Designing a nanobody against a winged helix-turn-helix protein

A surface that mixes oily and polar groups sets a binder two tasks. Hydrocarbon side chains need a close-fitting cover, while any polar group that is cut off from water needs a new partner. This site, on a winged helix-turn-helix domain-containing protein from Hyphomicrobiales, posed that problem, with leucine and valine lying among amides, hydroxyls and charged groups.

The target sequence: MPTTYAFGPFRLDVDGQLLFRHSELLPLGGRAVGLLHLLIQNAGQVVSKDVLIETAWSGLVVEESNLSVQIAALRRSLSVEKGADCWIETLARRGYRYIGPEASKLGSEPVHTPPLIMPKKPSIAVLPFDNLSDDPQQEYVARASSKTSL

The starting nanobody (VHH): QVQLQESGGGLVQAGGSLRLSCAASGRSLSIYSVGWFRQAPGKEREFVAAISGLGGSTKYVDSVKGRFTISRDNSKNTVYLEMNSLKPEDTAVYYCGAILILVRTSPSPREYDYWGQGTQVTVSS

Computed backbone of the complex, before any changes:
Amino acid sequence: MPTTYAFGPFRLDVDGQLLFRHSELLPLGGRAVGLLHLLIQNAGQVVSKDVLIETAWSGLVVEESNLSVQIAALRRSLSVEKGADCWIETLARRGYRYIGPEASKLGSEPVHTPPLIMPKKPSIAVLPFDNLSDDPQQEYVARASSKTSL
Amino acid sequence: QVQLQESGGGLVQAGGSLRLSCAASGRSLSIYSVGWFRQAPGKEREFVAAISGLGGSTKYVDSVKGRFTISRDNSKNTVYLEMNSLKPEDTAVYYCGAILILVRTSPSPREYDYWGQGTQVTVSS
Repeated sequence: MPTTYAFGPFRLDVDGQLLFRHSELLPLGGRAVGLLHLLIQNAGQVVSKDVLIETAWSGLVVEESNLSVQIAALRRSLSVEKGADCWIETLARRGYRYIGPEASKLGSEPVHTPPLIMPKKPSIAVLPFDNLSDDPQQEYVARASSKTSL
Repeated sequence: QVQLQESGGGLVQAGGSLRLSCAASGRSLSIYSVGWFRQAPGKEREFVAAISGLGGSTKYVDSVKGRFTISRDNSKNTVYLEMNSLKPEDTAVYYCGAILILVRTSPSPREYDYWGQGTQVTVSS
């Protein structure tokens, strides 16, 4: 069955690789869909660059700049909702974290039965770091520039 | 996406042991939380054990604690359920499920997005 997640005004159709805001389809590539899926499923958790790359590029060897490009595209698509681009937080030298609204899995009907439904718990046990500017792309460029200081 | 296949089921006498395997293809299981569930005829699918993607955190239903062990071998892209001291009450079809959750597990089958086809375990008295 299709897996769909709702978070704030957004819906993510994982199998269809589609992102919606209300009824509007938003431009987002399949790799960025995979990153968003991982991030919202692990809200509050720092997700390392290696894990994000493994999710979006499954077994391929890619540079971290490819990850930064996809994160930027994801933030751009979210920015149609004021402030939502900030829901993806960069933690310098560590990775990225989703700090937006809790995501809910859709596509299960309101159940005619289960008397005991597993409680959904937001996993916000990790305090955010104040990382001001160290995304992987900036760090990559900065190191290349310092190499030319003559 | 990830495709899962269970194996290792069969008929065993009470007190015996089996090892179930949940082999994955399409994607690495190393970033997935994997759970084992079982379903006896006429009953709902119930939680047995789970292991997180990172850190290897495990959780078991009380009725199997001390008898069953879940483990992960990322080099074989496989999660195992070692079942010891089997009882007739353990008779069921066993399913593995996976979800893209890194550090926690879930006992709720509704949270899991990917499922295998199941393997029968029958424990004779």

All structures and outcomes here were computed, with each candidate judged at its predicted interface, and none was measured. Residues are numbered sequentially along each chain, without an antibody numbering scheme.

In the starting model, the binder worked mainly through its CDR3 loop. L100 and L102 covered a patch around target L38, and their backbones hydrogen-bonded to target N42. Further along the loop, R110, Y112 and D113 gathered around target K105, while CDR1 lay against the region of target T55. Each candidate was made from the best design so far, called the template, and compared with it.

1. S108L replaced a CDR3 serine that had no lasting contact with the target. Predicted affinity was essentially unchanged, and the template was kept. The pose shifted, but the leucine found no steady partner either. Extra hydrophobic surface probably offered little with nothing to bury it against.

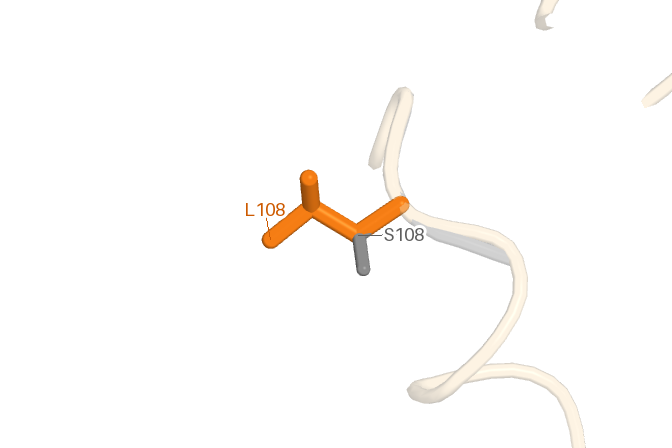
S108L, with the old binder overlaid on the new pose, the old side chain gray and the new one orange; target residues, blue in close-ups, are too distant to appear here. Each close-up shows one of several predicted models, with close polar atoms joined by dashes; the description keeps to bonds found in a majority of the models.

2. R27F/D113V exchanged two charged binder residues for hydrophobic ones. In CDR1, R27 had hydrogen-bonded to the backbone of target T55 and rested on S58. In CDR3, D113 had touched target T3, hydrogen-bonded to Y5 and formed a salt bridge with K105. Predicted affinity was far lower, and no reliable pose emerged. Neither new side chain could supply those polar bonds, a likely cause, although this candidate could not separate the two effects.

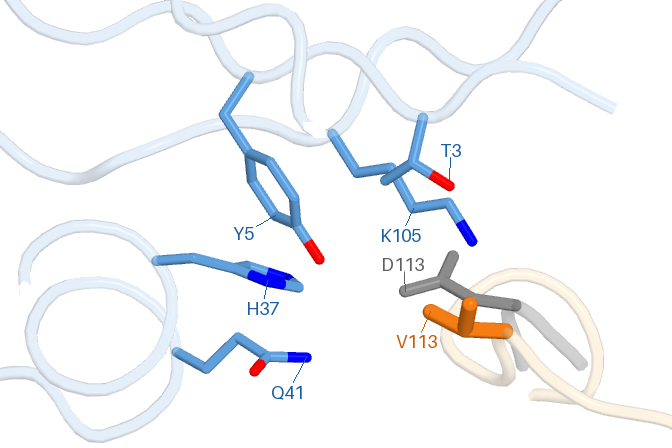
D113V with target T3, Y5, H37, Q41 and K105.

3. D113Y changed only the aspartate that met target T3, Y5 and K105. The result was a much lower predicted affinity, and the binder could not be placed with confidence. Tyrosine can form hydrogen bonds, but it is bulky and neutral, so the site appeared to need the charge or compactness of aspartate.

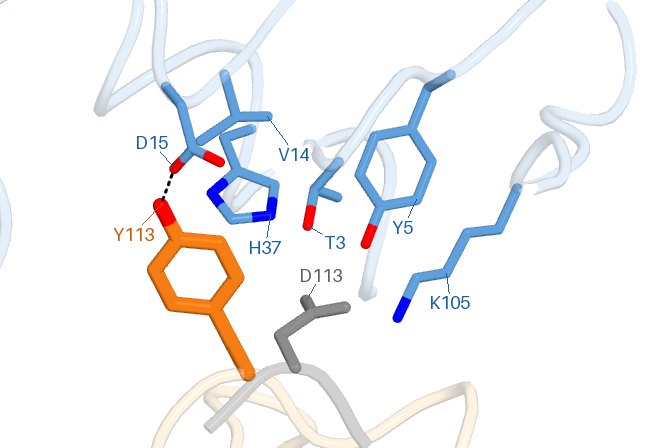
D113Y with target T3, Y5, V14, D15, H37 and K105.

4. L100R put arginine in place of the CDR3 leucine that lay against target H37 and L38 and bonded through its backbone to N42. Predicted affinity fell sharply, and the binding geometry was uncertain. Burying a charge against a largely nonpolar patch was probably too costly.

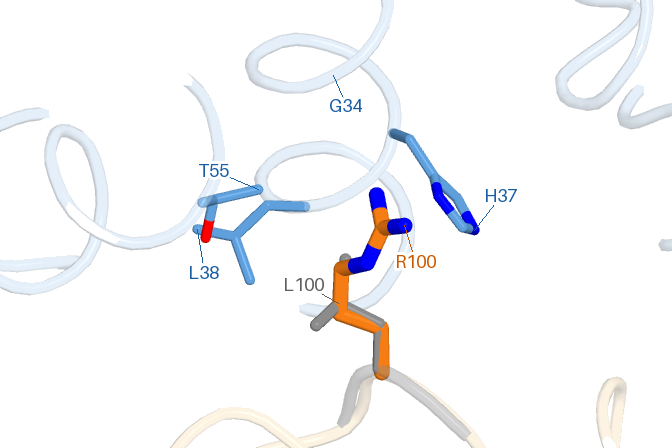
L100R, overlaid on the earlier pose, with target G34, H37, L38 and T55.

5. I101N/L102W altered neighbors in CDR3. I101 had only grazed target Q41 and N42, whereas L102 had nestled among target L38, N42, V47 and V51, with a backbone hydrogen bond to N42. This candidate had far lower predicted affinity and no dependable pose. Tryptophan may have been too large for the space that leucine filled, but a contribution from I101N could not be excluded.

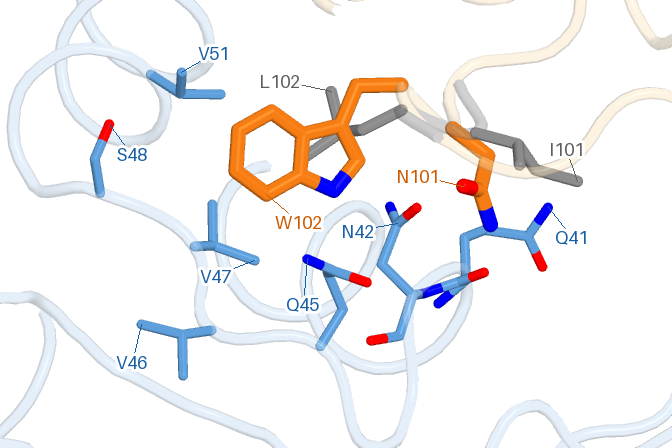
I101N/L102W, overlaid on the earlier pose, with target Q41, N42, Q45, V46, V47, S48 and V51.

6. R104Q removed the charge from a CDR3 residue with no consistent target partner. Predicted affinity was lower, and the model gave no trustworthy placement. Direct contacts did not explain the loss, though the arginine may have influenced the loop's shape or electrostatics.

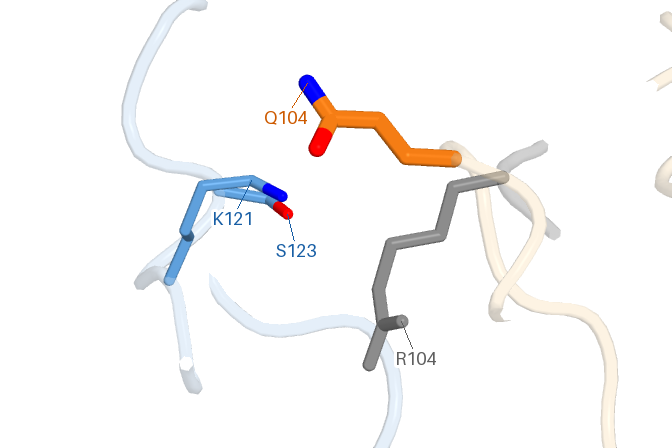
R104Q, overlaid on the earlier pose, with target K121 and S123.

7. I101R introduced a long, charged side chain where isoleucine had brushed target Q41 and N42. Predicted affinity was higher, and this candidate became the template. The arginine touched the same residues just as lightly, but the pose shifted and binder I99 came to rest on target Q41. The benefit may therefore have been indirect, and a position at the edge of the interface could plausibly keep a charge in water.

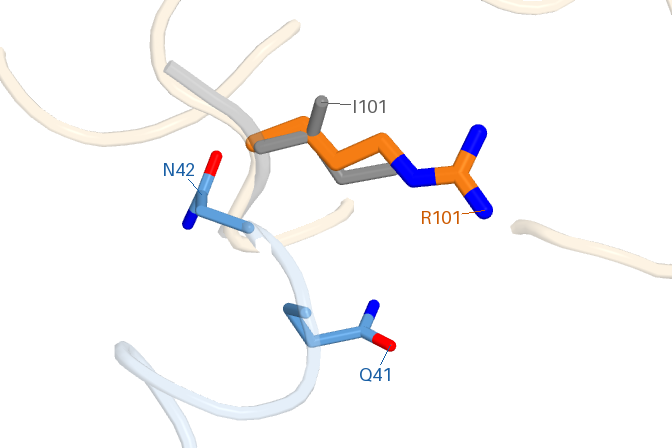
I101R with target Q41 and N42.

8. L100Y/R110K changed both the leucine on target H37 and L38 and the arginine whose backbone hydrogen-bonded to target K105. Predicted affinity dropped far below the template's, with no convincing pose. Because lysine preserves the positive charge and backbone groups of arginine, the larger tyrosine was the likelier cause, although it was not tested alone.

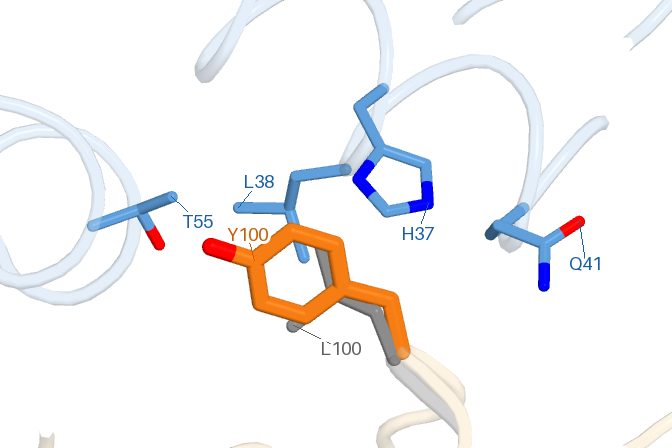
L100Y, overlaid on the earlier pose, with target H37, L38, Q41 and T55.

9. I99N placed a polar amide where the CDR3 isoleucine leaned on target Q41. Predicted affinity came out lower, so the template stood. In a shifted pose, the asparagine scarcely reached Q41, suggesting that packing had been given up without compensation in this version of the binder.

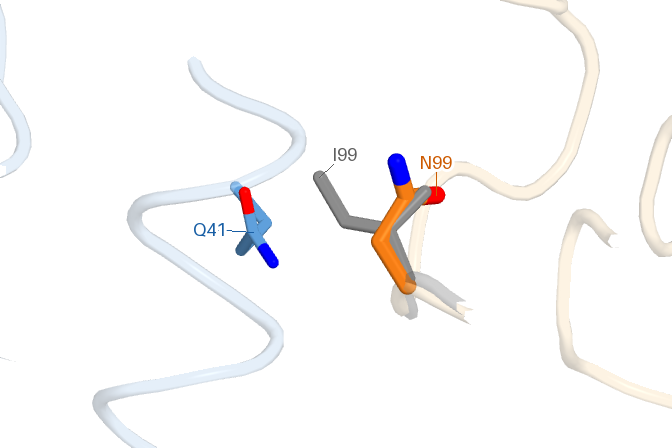
I99N with target Q41, the old binder overlaid on the new pose.

10. D113W substituted the largest side chain for the aspartate that engaged target T3, Y5 and K105. Predicted affinity was much lower, and no well-defined complex resulted. As with tyrosine, the ring removed the negative charge and probably crowded a polar site.

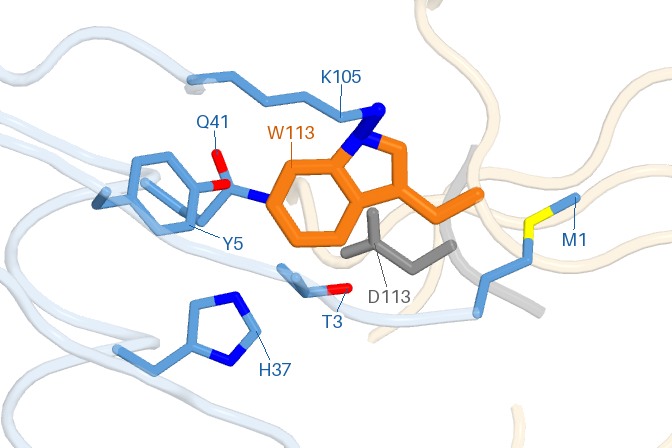
D113W with target M1, T3, Y5, H37, Q41 and K105.

11. D113G removed the side chain that contacted target T3, Y5 and K105 altogether. Lower predicted affinity followed. Glycine made only faint contact with T3 and K105, and binder I99 lost its packing on target Q41. Since glycine adds no bulk, the carboxylate's own bonds appeared to matter, with crowding a possible further penalty for the aromatic replacements.

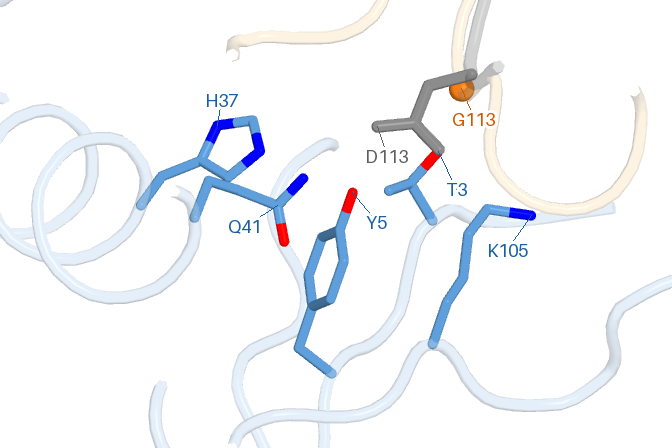
D113G with target T3, Y5, H37, Q41 and K105.

12. I31V/V103Y shortened a CDR1 residue that sat on target T55 and enlarged a CDR3 residue that sat on target Q45. Predicted affinity rose, and both mutations entered the template. The new side chains made only glancing contacts, V31 with target V51, E54 and T55, and Y103 with target N42 and Q45. Elsewhere, binder R27 gained a hydrogen bond to target S58, and binder L100 reached target T55. Better seating of these other residues may explain the gain, which could not be assigned to either mutation alone.

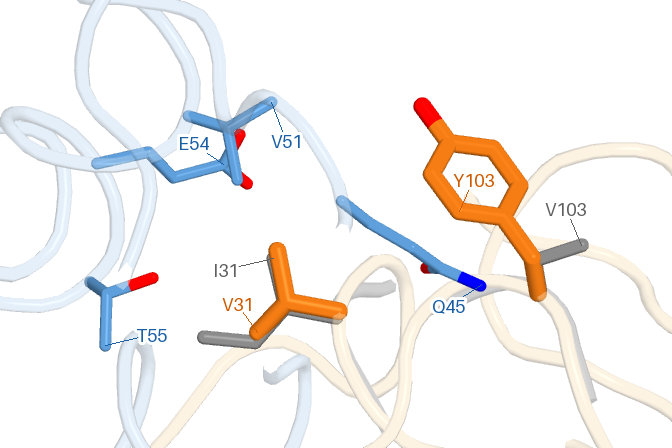
I31V/V103Y with target Q45, V51, E54 and T55.

13. G53A added a methyl group to a CDR2 residue that made no regular contact with the target. The candidate had higher predicted affinity and took over as the template. Alanine also stayed clear of the target, while the pose moved and binder R27 lost its hydrogen bond to the backbone of target T55. The contacts did not account for the improvement. One possibility is that alanine, which permits fewer backbone conformations than glycine, steadied the loop.

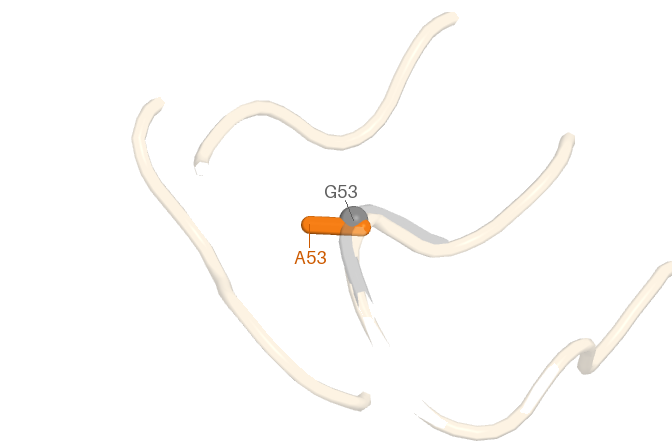
G53A, with the old binder overlaid on the new pose and no target residue near enough to draw.

14. Y112V put a small, branched side chain on a CDR3 residue whose backbone hydrogen-bonded to target K105. Predicted affinity was far lower. That bond survived, yet the binder adopted a different pose. The tyrosine ring may have supported the shape of CDR3, a role that its target contacts would not reveal.

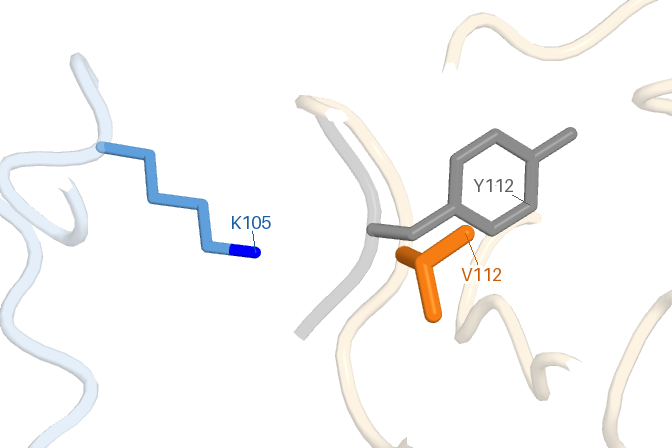
Y112V with target K105.

15. I99N was applied to the template that now included I31V/G53A/V103Y, in which the isoleucine still lay against target Q41. Predicted affinity was higher, and the mutation was carried forward. The asparagine had no stable target contact, but the pose adjusted. Binder S28 now touched target E54 and made a backbone hydrogen bond to target S58, while binder L100 traded target T55 for Q41. The same mutation had lowered predicted affinity in candidate 9, so the intervening changes apparently made a compensating arrangement available.

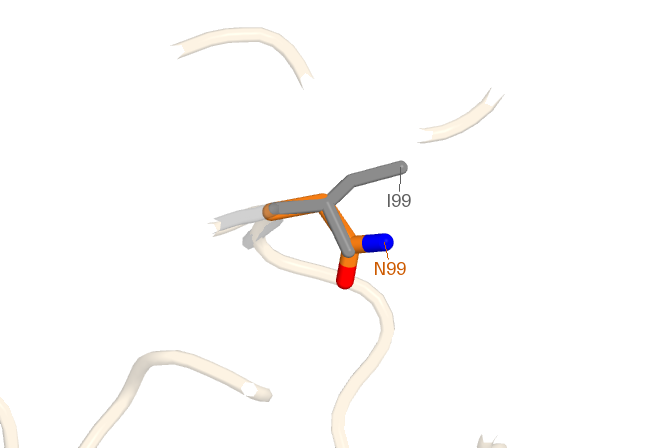
I99N, with the old binder overlaid on the new pose and no target residue within drawing range.

16. Y112M exchanged the tyrosine, bonded through its backbone to target K105, for a flexible hydrophobic residue. Predicted affinity was lower, and tyrosine stayed. The backbone bond persisted in a shifted pose, and binder D113 even gained a hydrogen bond to target Q41. Methionine perhaps replaced the ring's support better than valine had, but still incompletely.

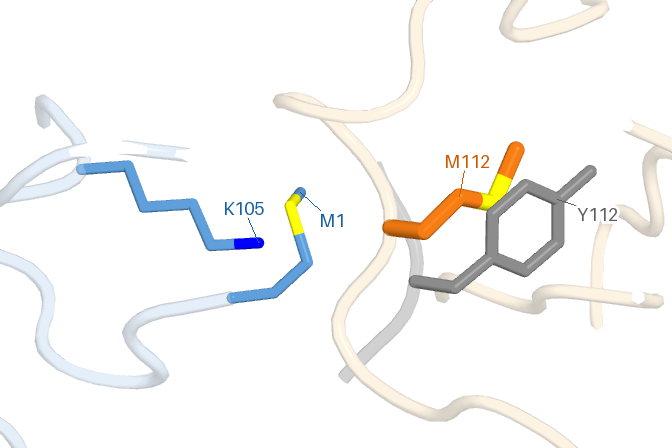
Y112M with target M1 and K105.

17. G26P/L100Y changed a CDR1 glycine without a steady target partner, along with the leucine that now covered target H37, L38 and Q41. Predicted affinity fell steeply. The pose shifted, with proline just skimming target S58, while tyrosine kept the leucine's contacts, including the backbone bond to target N42, and added target T55. Touching more of the target did not ensure a better fit. Both candidates containing L100Y fared poorly, which cast suspicion on the ring, although proline could also have strained CDR1.

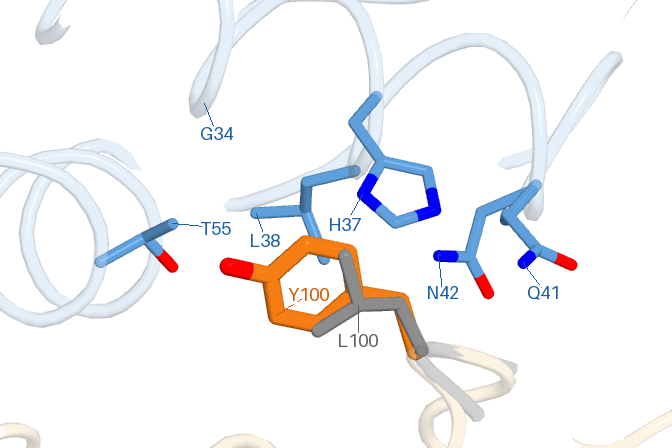
L100Y with target G34, H37, L38, Q41, N42 and T55.

The best design was candidate 15, which carried I31V/G53A/I99N/I101R/V103Y. Its predicted affinity was far higher than that of the starting nanobody, and its interface was modelled with confidence.

Its sequence: QVQLQESGGGLVQAGGSLRLSCAASGRSLSVYSVGWFRQAPGKEREFVAAISALGGSTKYVDSVKGRFTISRDNSKNTVYLEMNSLKPEDTAVYYCGANLRLYRTSPSPREYDYWGQGTQVTVSS

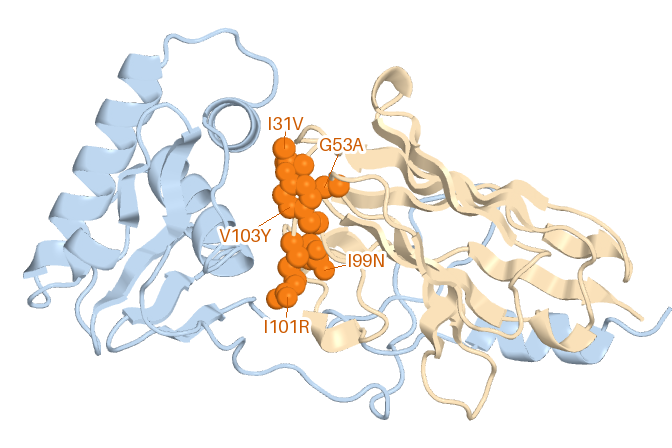
The final complex, with the target pale blue, the binder pale orange and the side chains that differ from the start shown as orange spheres.

The predictions favored a binder with a hydrophobic anchor and a polar anchor, both in CDR3. In the first, binder L100 covered target H37, L38 and Q41, binder L102 fitted among target L38, N42, V47 and V51, and both backbones bonded to N42. In the second, binder D113 formed a salt bridge with target K105 and hydrogen bonds to Y5 and H37, while the backbones of binder R110 and Y112 also held K105. Binder Y114 lay on target H37, and the small CDR1 residues S28 and V31 met the target around E54, T55 and S58.

On the binder, the models therefore favored leucine at 100 and 102, a compact acid at 113, tyrosine at 112 and arginine at 104. They argued against a positive charge at 100, against losing the carboxylate at 113 and, less conclusively, against aromatic bulk at either leucine. Predicted gains came from mutations outside the anchors, apparently by adjusting how the loops sat, and such mutations had to be judged in context, since asparagine at 99 was favored only after other positions had changed.